# Tuning an antibody against a Salmonella fimbrial chaperone

The starting design is an antibody Fv that sits with both chains against a periplasmic fimbrial chaperone from Salmonella enterica.

Target: MDKTHPWQTKLTLTYQSDGVIFDNPTPFYLVISNAGSKENETASGFKNLLIAPREKVTSPIKGASLGSSPVVGYVDDYGGHRLLVFTCSGNTCKVNEEKTRDAEKKANK

Starting design: VH: QVQLVQSGSELKKPGASVKVSCKASEYALAGPAVNWVKQAPGQGFEWMGWIKTDTGKPTYAQGFTGRFVFSLDTSVSTAYLQISSLKAEDTATYYCANGAAGIIVYWGQGTTVTVSS VL: DVVMTQTPPSLPVNPGEPASISCRSSQSLLDSFGDNNLHWYLQKPGQSPQLLIYKASNQVSGVPDRFSGSGSGTDFTLKISWVEAEDVGVYFCSQTLKKPYTFGGGTKLEIK

Structure prediction before any mutation:
């Protein structure tokens, strides 16, 4: 696991009536290549996102399509596709680091 | 909003050296690497290579492995391009640029170096 | 090196008309993840280049909807569905699949 990726785990999601907010609190650009309710699933209407430092982007996908444990794909600094597994509380979702490590181990097999 | 601000244009004689600066306007040099790009008069863009912002390790494209040096001063959020033994063919506008995921997202305003006898 | 061939080199257009710019690569830009590593930029007069479209078809937030990208593999197109005066400048494509990264020769868009 690349030790220089703690900032991607700071991505948060907020479900709203008109979409899902992807919030990048880091000083780096973040490319989101996929979002779904589980690994290898893409929510209807999702399109790749380029999120500037300390900015938010609203995707018009439905929070229901992501559910309570969304899986988000991002592109790392080297062009590799990586995963983030979230746990939601109410309308706000944060990365679950343990589930993310487990999903990354599976994906590498 | 991140901006890259480059040093002013320079007129140099053959054999001299130049050091172009590229300062990020926010917390750090935004993005994982600062790219350097050359645009000679009347020609397209040519990628010179990059320098990784976390390690300071440069990578040079094949045509830029000799007289060209990339460096960083992270204390002032500034990247540098130094060109030694200037030749007429080095006359160009030089850009620094940064981004993420193999995408160059934003560019400095460019620094024109003119090498003239 | 991957050669990027961009056409046309100059594109005079009346306001309100569509415009189309082609970028062709000497080898496929499609990677093993299914991404086309082709990007479009605009350099307005006196300004820094600005990213419009990344990975062939993904529009950058804040870029007007009249700009769209399409294509795959070796043939790519940037379309402007109607041209406005603020769109003047030089458009260029770039590839980031293989180092060295390479660029198209540019298309100067002008109002007639």

In CDR-H3, heavy Ala100, Val105 and Tyr106 gather around target Tyr29, while heavy Ala101 rests against target Val31 and Val75. CDR-L1 meets target Gly80 and His81, and light Tyr54 hydrogen-bonds to the target backbone from Asn48 to Leu50. Numbering runs sequentially along each chain.

Every structure and outcome here is computed, not measured. Each mutant is made from, and compared with, the best design so far: the working design.

## 1. Heavy A101R

Does binding survive heavy A101R intact? No, it is predicted to weaken. Alanine's methyl group touches target Val31 and Val75, but with arginine the antibody has no reliable placement. A long, charged side chain probably suits this hydrophobic spot poorly.

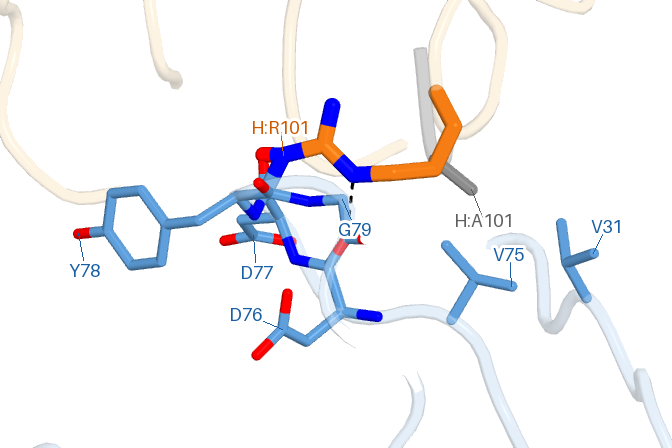
Heavy A101R near target Val31 and Val75, with the old side chain gray, the new one orange and the target blue. These views use one predicted model apiece and draw its polar contacts as dashes; a bond that most other predictions lack is treated as absent in the text.

## 2. Heavy V105L and light F33N

If you tried heavy V105L with light F33N, what would you anticipate? The prediction is a decline. Heavy Val105 originally contacts target Tyr29 and Leu50, and light Phe33 covers target Gly80 and His81. The mutant cannot be placed with confidence, and either substitution could be responsible.

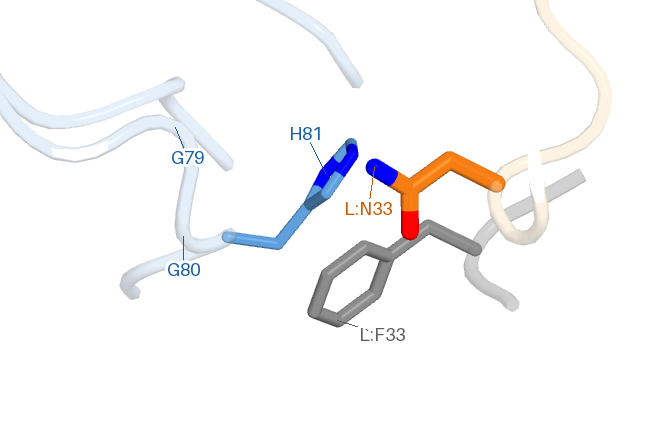
Light F33N beside target Gly79, Gly80 and His81.

## 3. Heavy A101Y and V105L

Is heavy A101Y with V105L expected to enhance or reduce affinity? It is expected to reduce it. Both substitutions enlarge side chains that already touch the target, and the binding mode becomes uncertain. Crowding is plausible, though we cannot tell at which position.

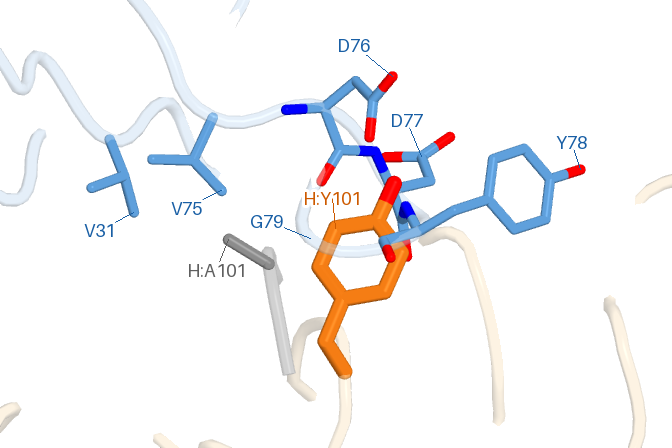
Heavy A101Y, laid onto the earlier pose, near target Val31 and Val75.

## 4. Heavy G99S

Gain, loss or no change from heavy G99S? Essentially no predicted change. Glycine only grazes target Tyr29, and serine finds no lasting partner. Heavy Tyr27 loses target Pro27 and heavy Val105 loses target Leu50, at little apparent cost. Glycine stays.

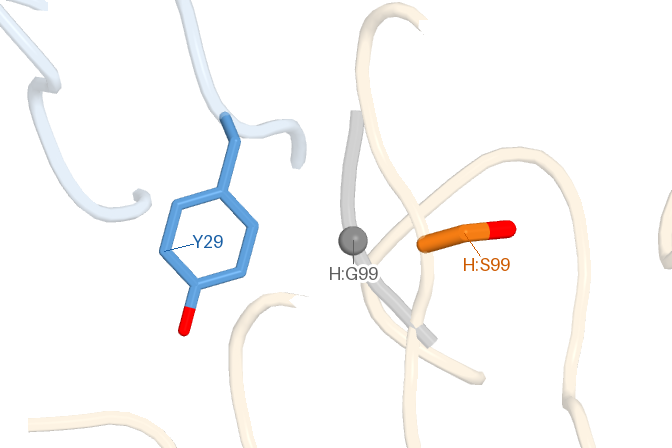
Heavy G99S beside target Tyr29.

## 5. Light D35Y

What does light D35Y mean for target engagement? Probably weaker engagement, by prediction. Aspartate hydrogen-bonds to target His81, whereas the tyrosine mutant has no dependable pose. A bulky ring seems a poor replacement for that compact, charged partner.

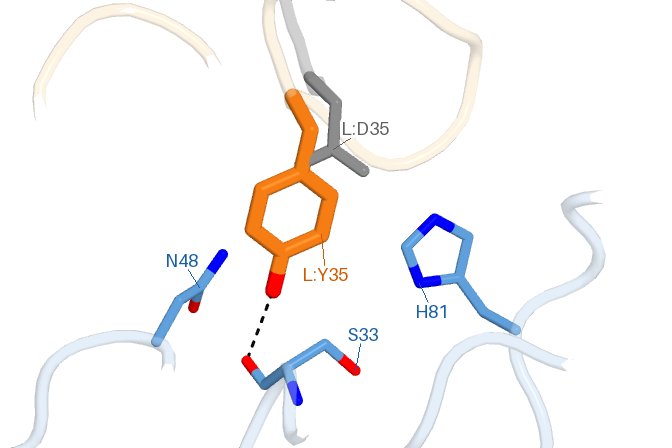
Light D35Y with target Ser33, Asn48 and His81.

## 6. Light F33Y

How does light F33Y affect affinity? Predicted affinity increases. Tyrosine keeps phenylalanine's contacts with target Gly80 and His81 and also reaches Gly79. Glycines leave the backbone exposed, which may suit a flat ring, though the added hydroxyl shows no hydrogen bond to the target. F33Y enters the working design.

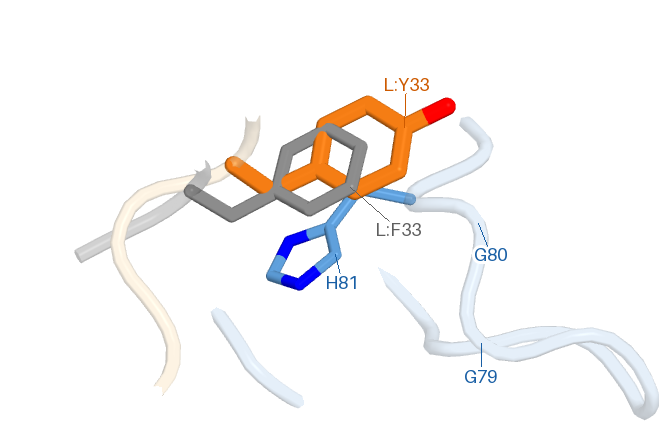
Light F33Y beside target Gly79, Gly80 and His81.

## 7. Heavy G102L

Does binding survive heavy G102L intact? Yes, and it is predicted to improve greatly. Glycine has no persistent contact here, while leucine lies against target Asp77, Tyr78 and Gly79. It likely fills vacant space, burying its hydrophobic side chain against the target's turn. G102L is carried forward.

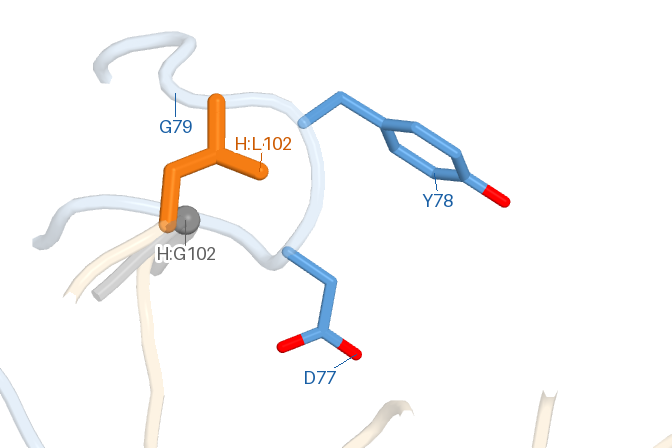
Heavy G102L with target Asp77, Tyr78 and Gly79.

## 8. Heavy A101P and light Y33F

What would you anticipate from heavy A101P with light Y33F? A decline in predicted binding. Proline keeps target Val75 but trades Val31 for Asp76 and Asp77, while phenylalanine retains only His81. Heavy Leu102 loses target Tyr78, and light Asp35 loses its hydrogen bond. A new bond from light Lys55 to target Asn48 evidently does not compensate. This mutant alone cannot separate the substitutions.

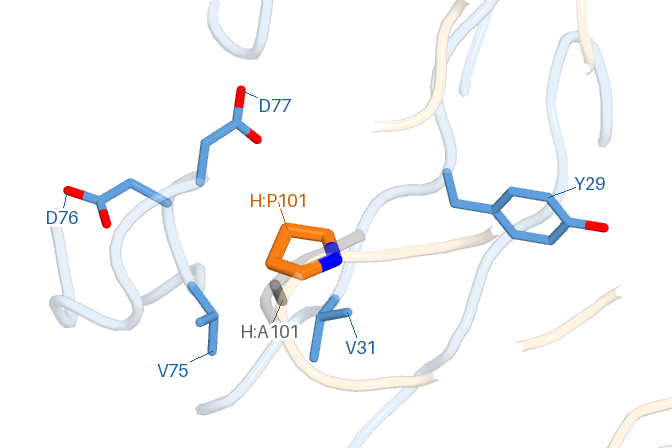
Heavy A101P near target Val31, Val75, Asp76 and Asp77.

## 9. Heavy P32H and light N37L

Should heavy P32H with light N37L enhance or reduce affinity? It is expected to reduce it. Proline rests against target Asp77, which histidine merely brushes, and light position 37 makes no stable target contact before or after. Light Val60 also loses a contact with target Leu50. Either substitution might disturb its loop's shape.

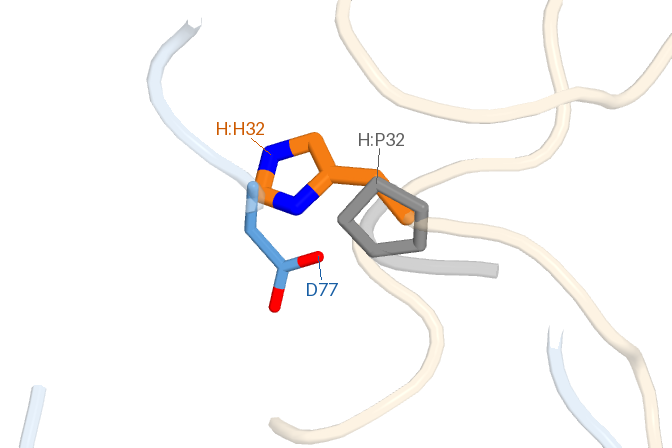
Heavy P32H beside target Asp77.

## 10. Light N58Q

Gain, loss or no change from light N58Q? A predicted loss. This CDR-L2 residue touches target Asn48 as either amide, though light Val60 slips off target Leu50. Glutamine's extra length may fit less neatly, but the contacts offer little explanation.

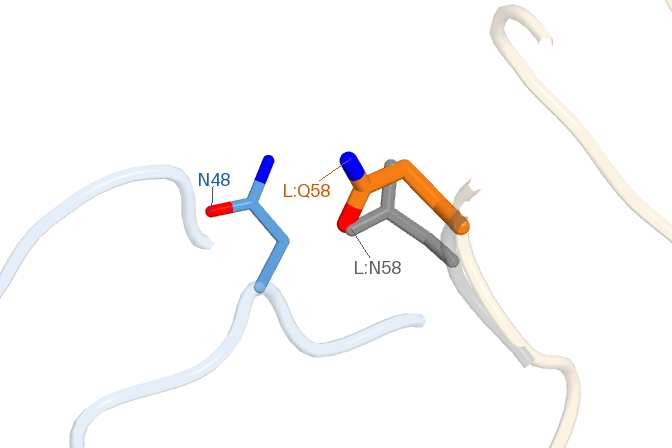
Light N58Q beside target Asn48.

## 11. Light Y33L

What follows for target engagement from light Y33L? Much weaker predicted engagement. Leucine still meets target Gly80 and His81 but gives up Gly79, and light Val60 loses target Leu50. Hydrophobicity alone seems insufficient: a branched side chain probably cannot cover this stretch as a flat ring does.

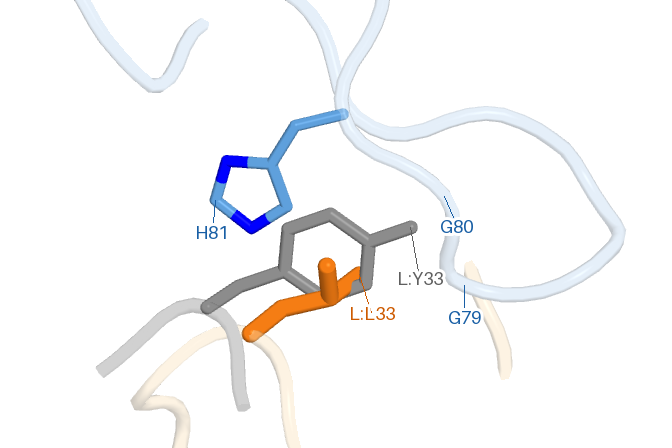
Light Y33L beside target Gly79, Gly80 and His81.

## 12. Heavy A101I

What does heavy A101I do to affinity? Predicted affinity falls sharply. Isoleucine loses alanine's contacts with target Val31 and Val75 and meets Asp77 instead. Neighboring heavy Leu102 loses target Tyr78 and Gly79. The site seems too tight even for this hydrophobic residue, which displaces part of the loop.

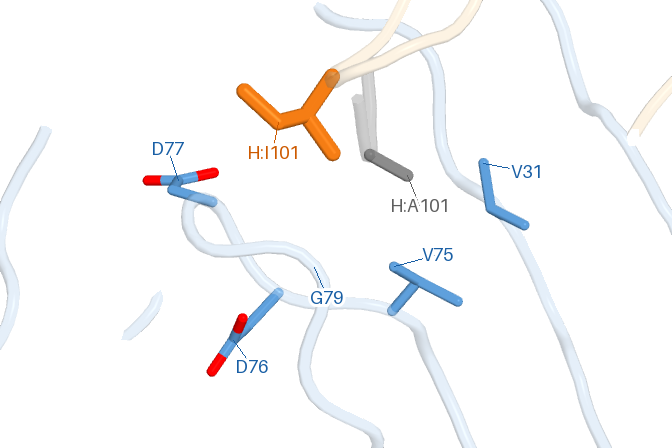
Heavy A101I near target Val31, Val75 and Asp77.

## 13. Light Y33F

Does binding survive light Y33F intact? Yes, it is predicted to be about the same. With heavy Leu102 present, phenylalanine covers target Gly79, Gly80 and His81 just as tyrosine does. The ring now appears to matter more than the hydroxyl, which points to proline, or the pairing, for mutant 8's decline. Tyrosine stays.

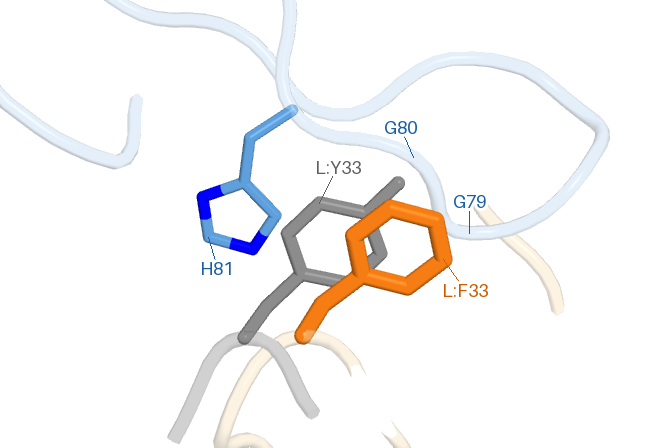
Light Y33F beside target Gly79, Gly80 and His81.

## 14. Heavy K52Q and light Y54V

If you tried heavy K52Q with light Y54V, what would you anticipate? Essentially no change in predicted binding. Glutamine settles against target Tyr78, which lysine only skims. Valine gives up tyrosine's hydrogen bonds to the target backbone but keeps Leu50 and adds Tyr29. The pose shifts, with heavy Gln1 bonding to target Arg54 and heavy Ala100 leaving target Tyr29. Gains and losses may cancel, and neither substitution is kept.

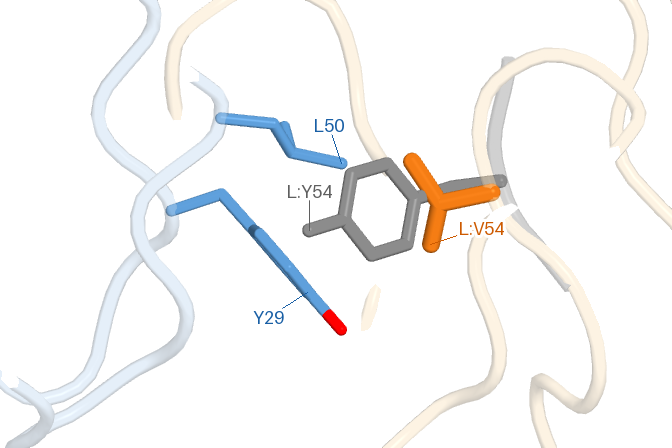
Light Y54V near target Tyr29 and Leu50, with the old binder laid onto the new pose.

## 15. Heavy A101G

Is heavy A101G expected to enhance or reduce affinity? The expectation is a reduction. Without the methyl group, contact with target Val31 and Val75 becomes faint. Light Tyr33 also loses target Gly80, and light Asp35 its bond to His81, despite new contacts elsewhere. Glycine probably underfills the site and may loosen the loop.

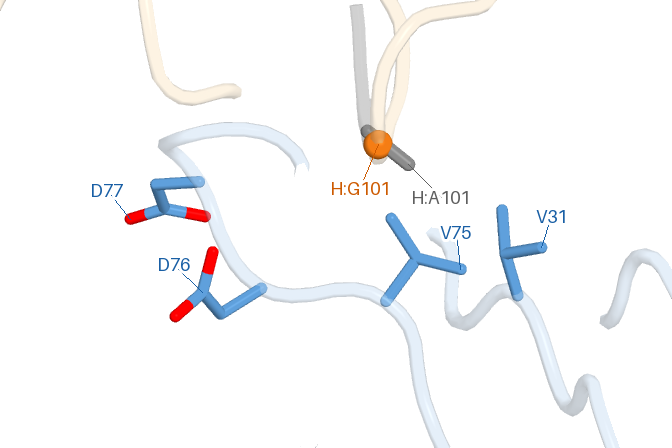
Heavy A101G near target Val31, Val75, Asp76 and Asp77.

## 16. Light N58Y

Gain, loss or no change from light N58Y? The prediction is a loss. Tyrosine touches target Asn48 just as asparagine does, so the contacts do not explain it. Together with the glutamine result, it suggests that larger side chains fit less well here.

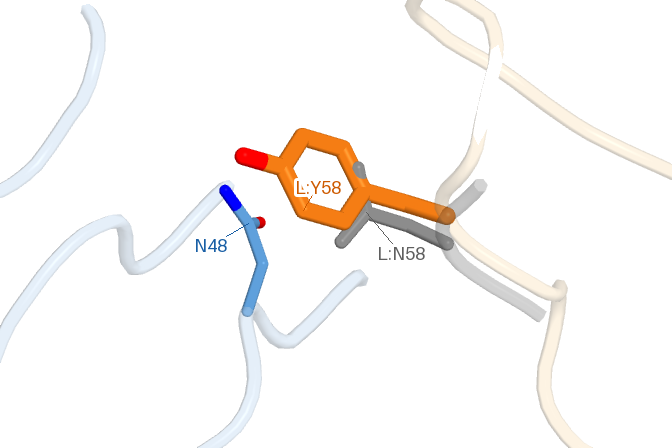
Light N58Y beside target Asn48.

## 17. Heavy K52R

What does heavy K52R mean for target engagement? Probably no change, by prediction. Lysine skims target Tyr78, and arginine only brushes Asp77 and Tyr78, forming no salt bridge. Light Val60 again loses target Leu50, so that contact alone is unlikely to explain earlier declines. Lysine stays.

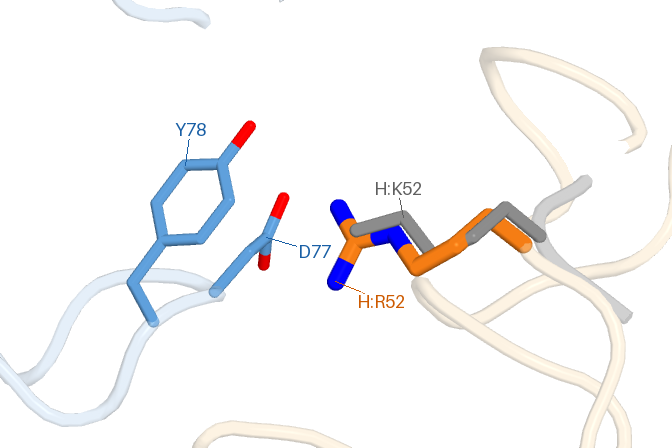
Heavy K52R near target Asp77 and Tyr78.

## 18. Heavy A28G and L29F

How does heavy A28G with L29F affect affinity? Predicted affinity increases. Neither original residue holds the target, nor does the glycine, and phenylalanine only grazes target Pro27 and Phe28. However, heavy Ala30 now lies against target Tyr29 and forms a backbone-to-backbone hydrogen bond with it, while heavy Tyr27 leaves target Pro27. Light Tyr54 also gains a bond to target Asn48. The pair probably reshapes CDR-H1, though neither substitution can be credited alone. Both are kept.

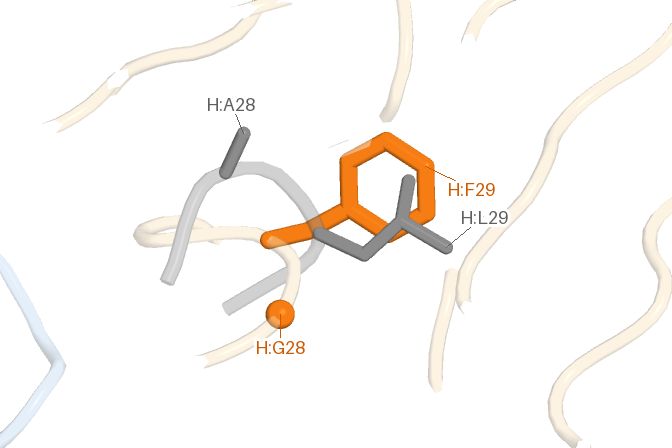
Heavy A28G and L29F, with no target residue close enough to be drawn.

## The final design

The best design combines heavy A28G, L29F and G102L with light F33Y. It is predicted to bind far better than the start, with a confidently modelled interface.

Final design: VH: QVQLVQSGSELKKPGASVKVSCKASEYGFAGPAVNWVKQAPGQGFEWMGWIKTDTGKPTYAQGFTGRFVFSLDTSVSTAYLQISSLKAEDTATYYCANGAALIIVYWGQGTTVTVSS VL: DVVMTQTPPSLPVNPGEPASISCRSSQSLLDSYGDNNLHWYLQKPGQSPQLLIYKASNQVSGVPDRFSGSGSGTDFTLKISWVEAEDVGVYFCSQTLKKPYTFGGGTKLEIK

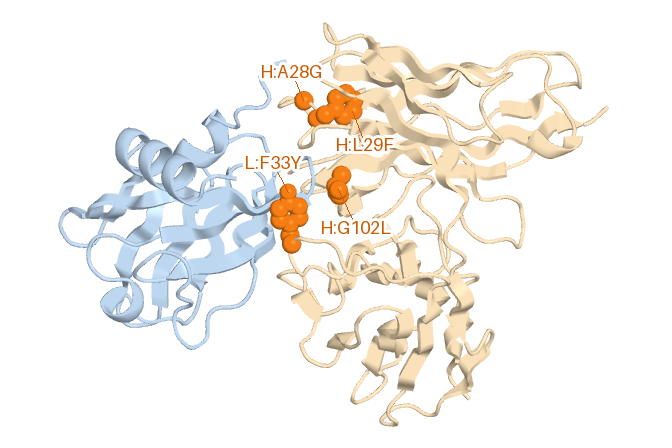
The final complex, with the target pale blue, the binder pale orange and side chains that differ from the start as orange spheres.

## What this target wants

The predictions favor close coverage of the target from Val75 to His81. That means alanine at heavy 101 against target Val31 and Val75, and hydrophobic leucine at heavy 102 against target Tyr78 and Gly79. It also means an aromatic ring at light 33, either tyrosine or phenylalanine once heavy Leu102 is present, and aspartate at light 35 to bond with target His81.

Target Tyr29 is the other hub, surrounded by heavy Ala100, Val105 and Tyr106. Heavy Gly28 and Phe29 are favored together, apparently bringing the heavy Ala30 backbone within bonding reach of it. Beside target Asn48, compact asparagine is preferred at light 58.

The predictions argue against enlarging or shrinking heavy Ala101, losing the ring at light 33, putting tyrosine at light 35, or enlarging light Asn58. Heavy Val105 and Pro32 are safest left alone, though they were only changed alongside other residues. Heavy 52 and 99 tolerate the substitutions tried, without predicted benefit.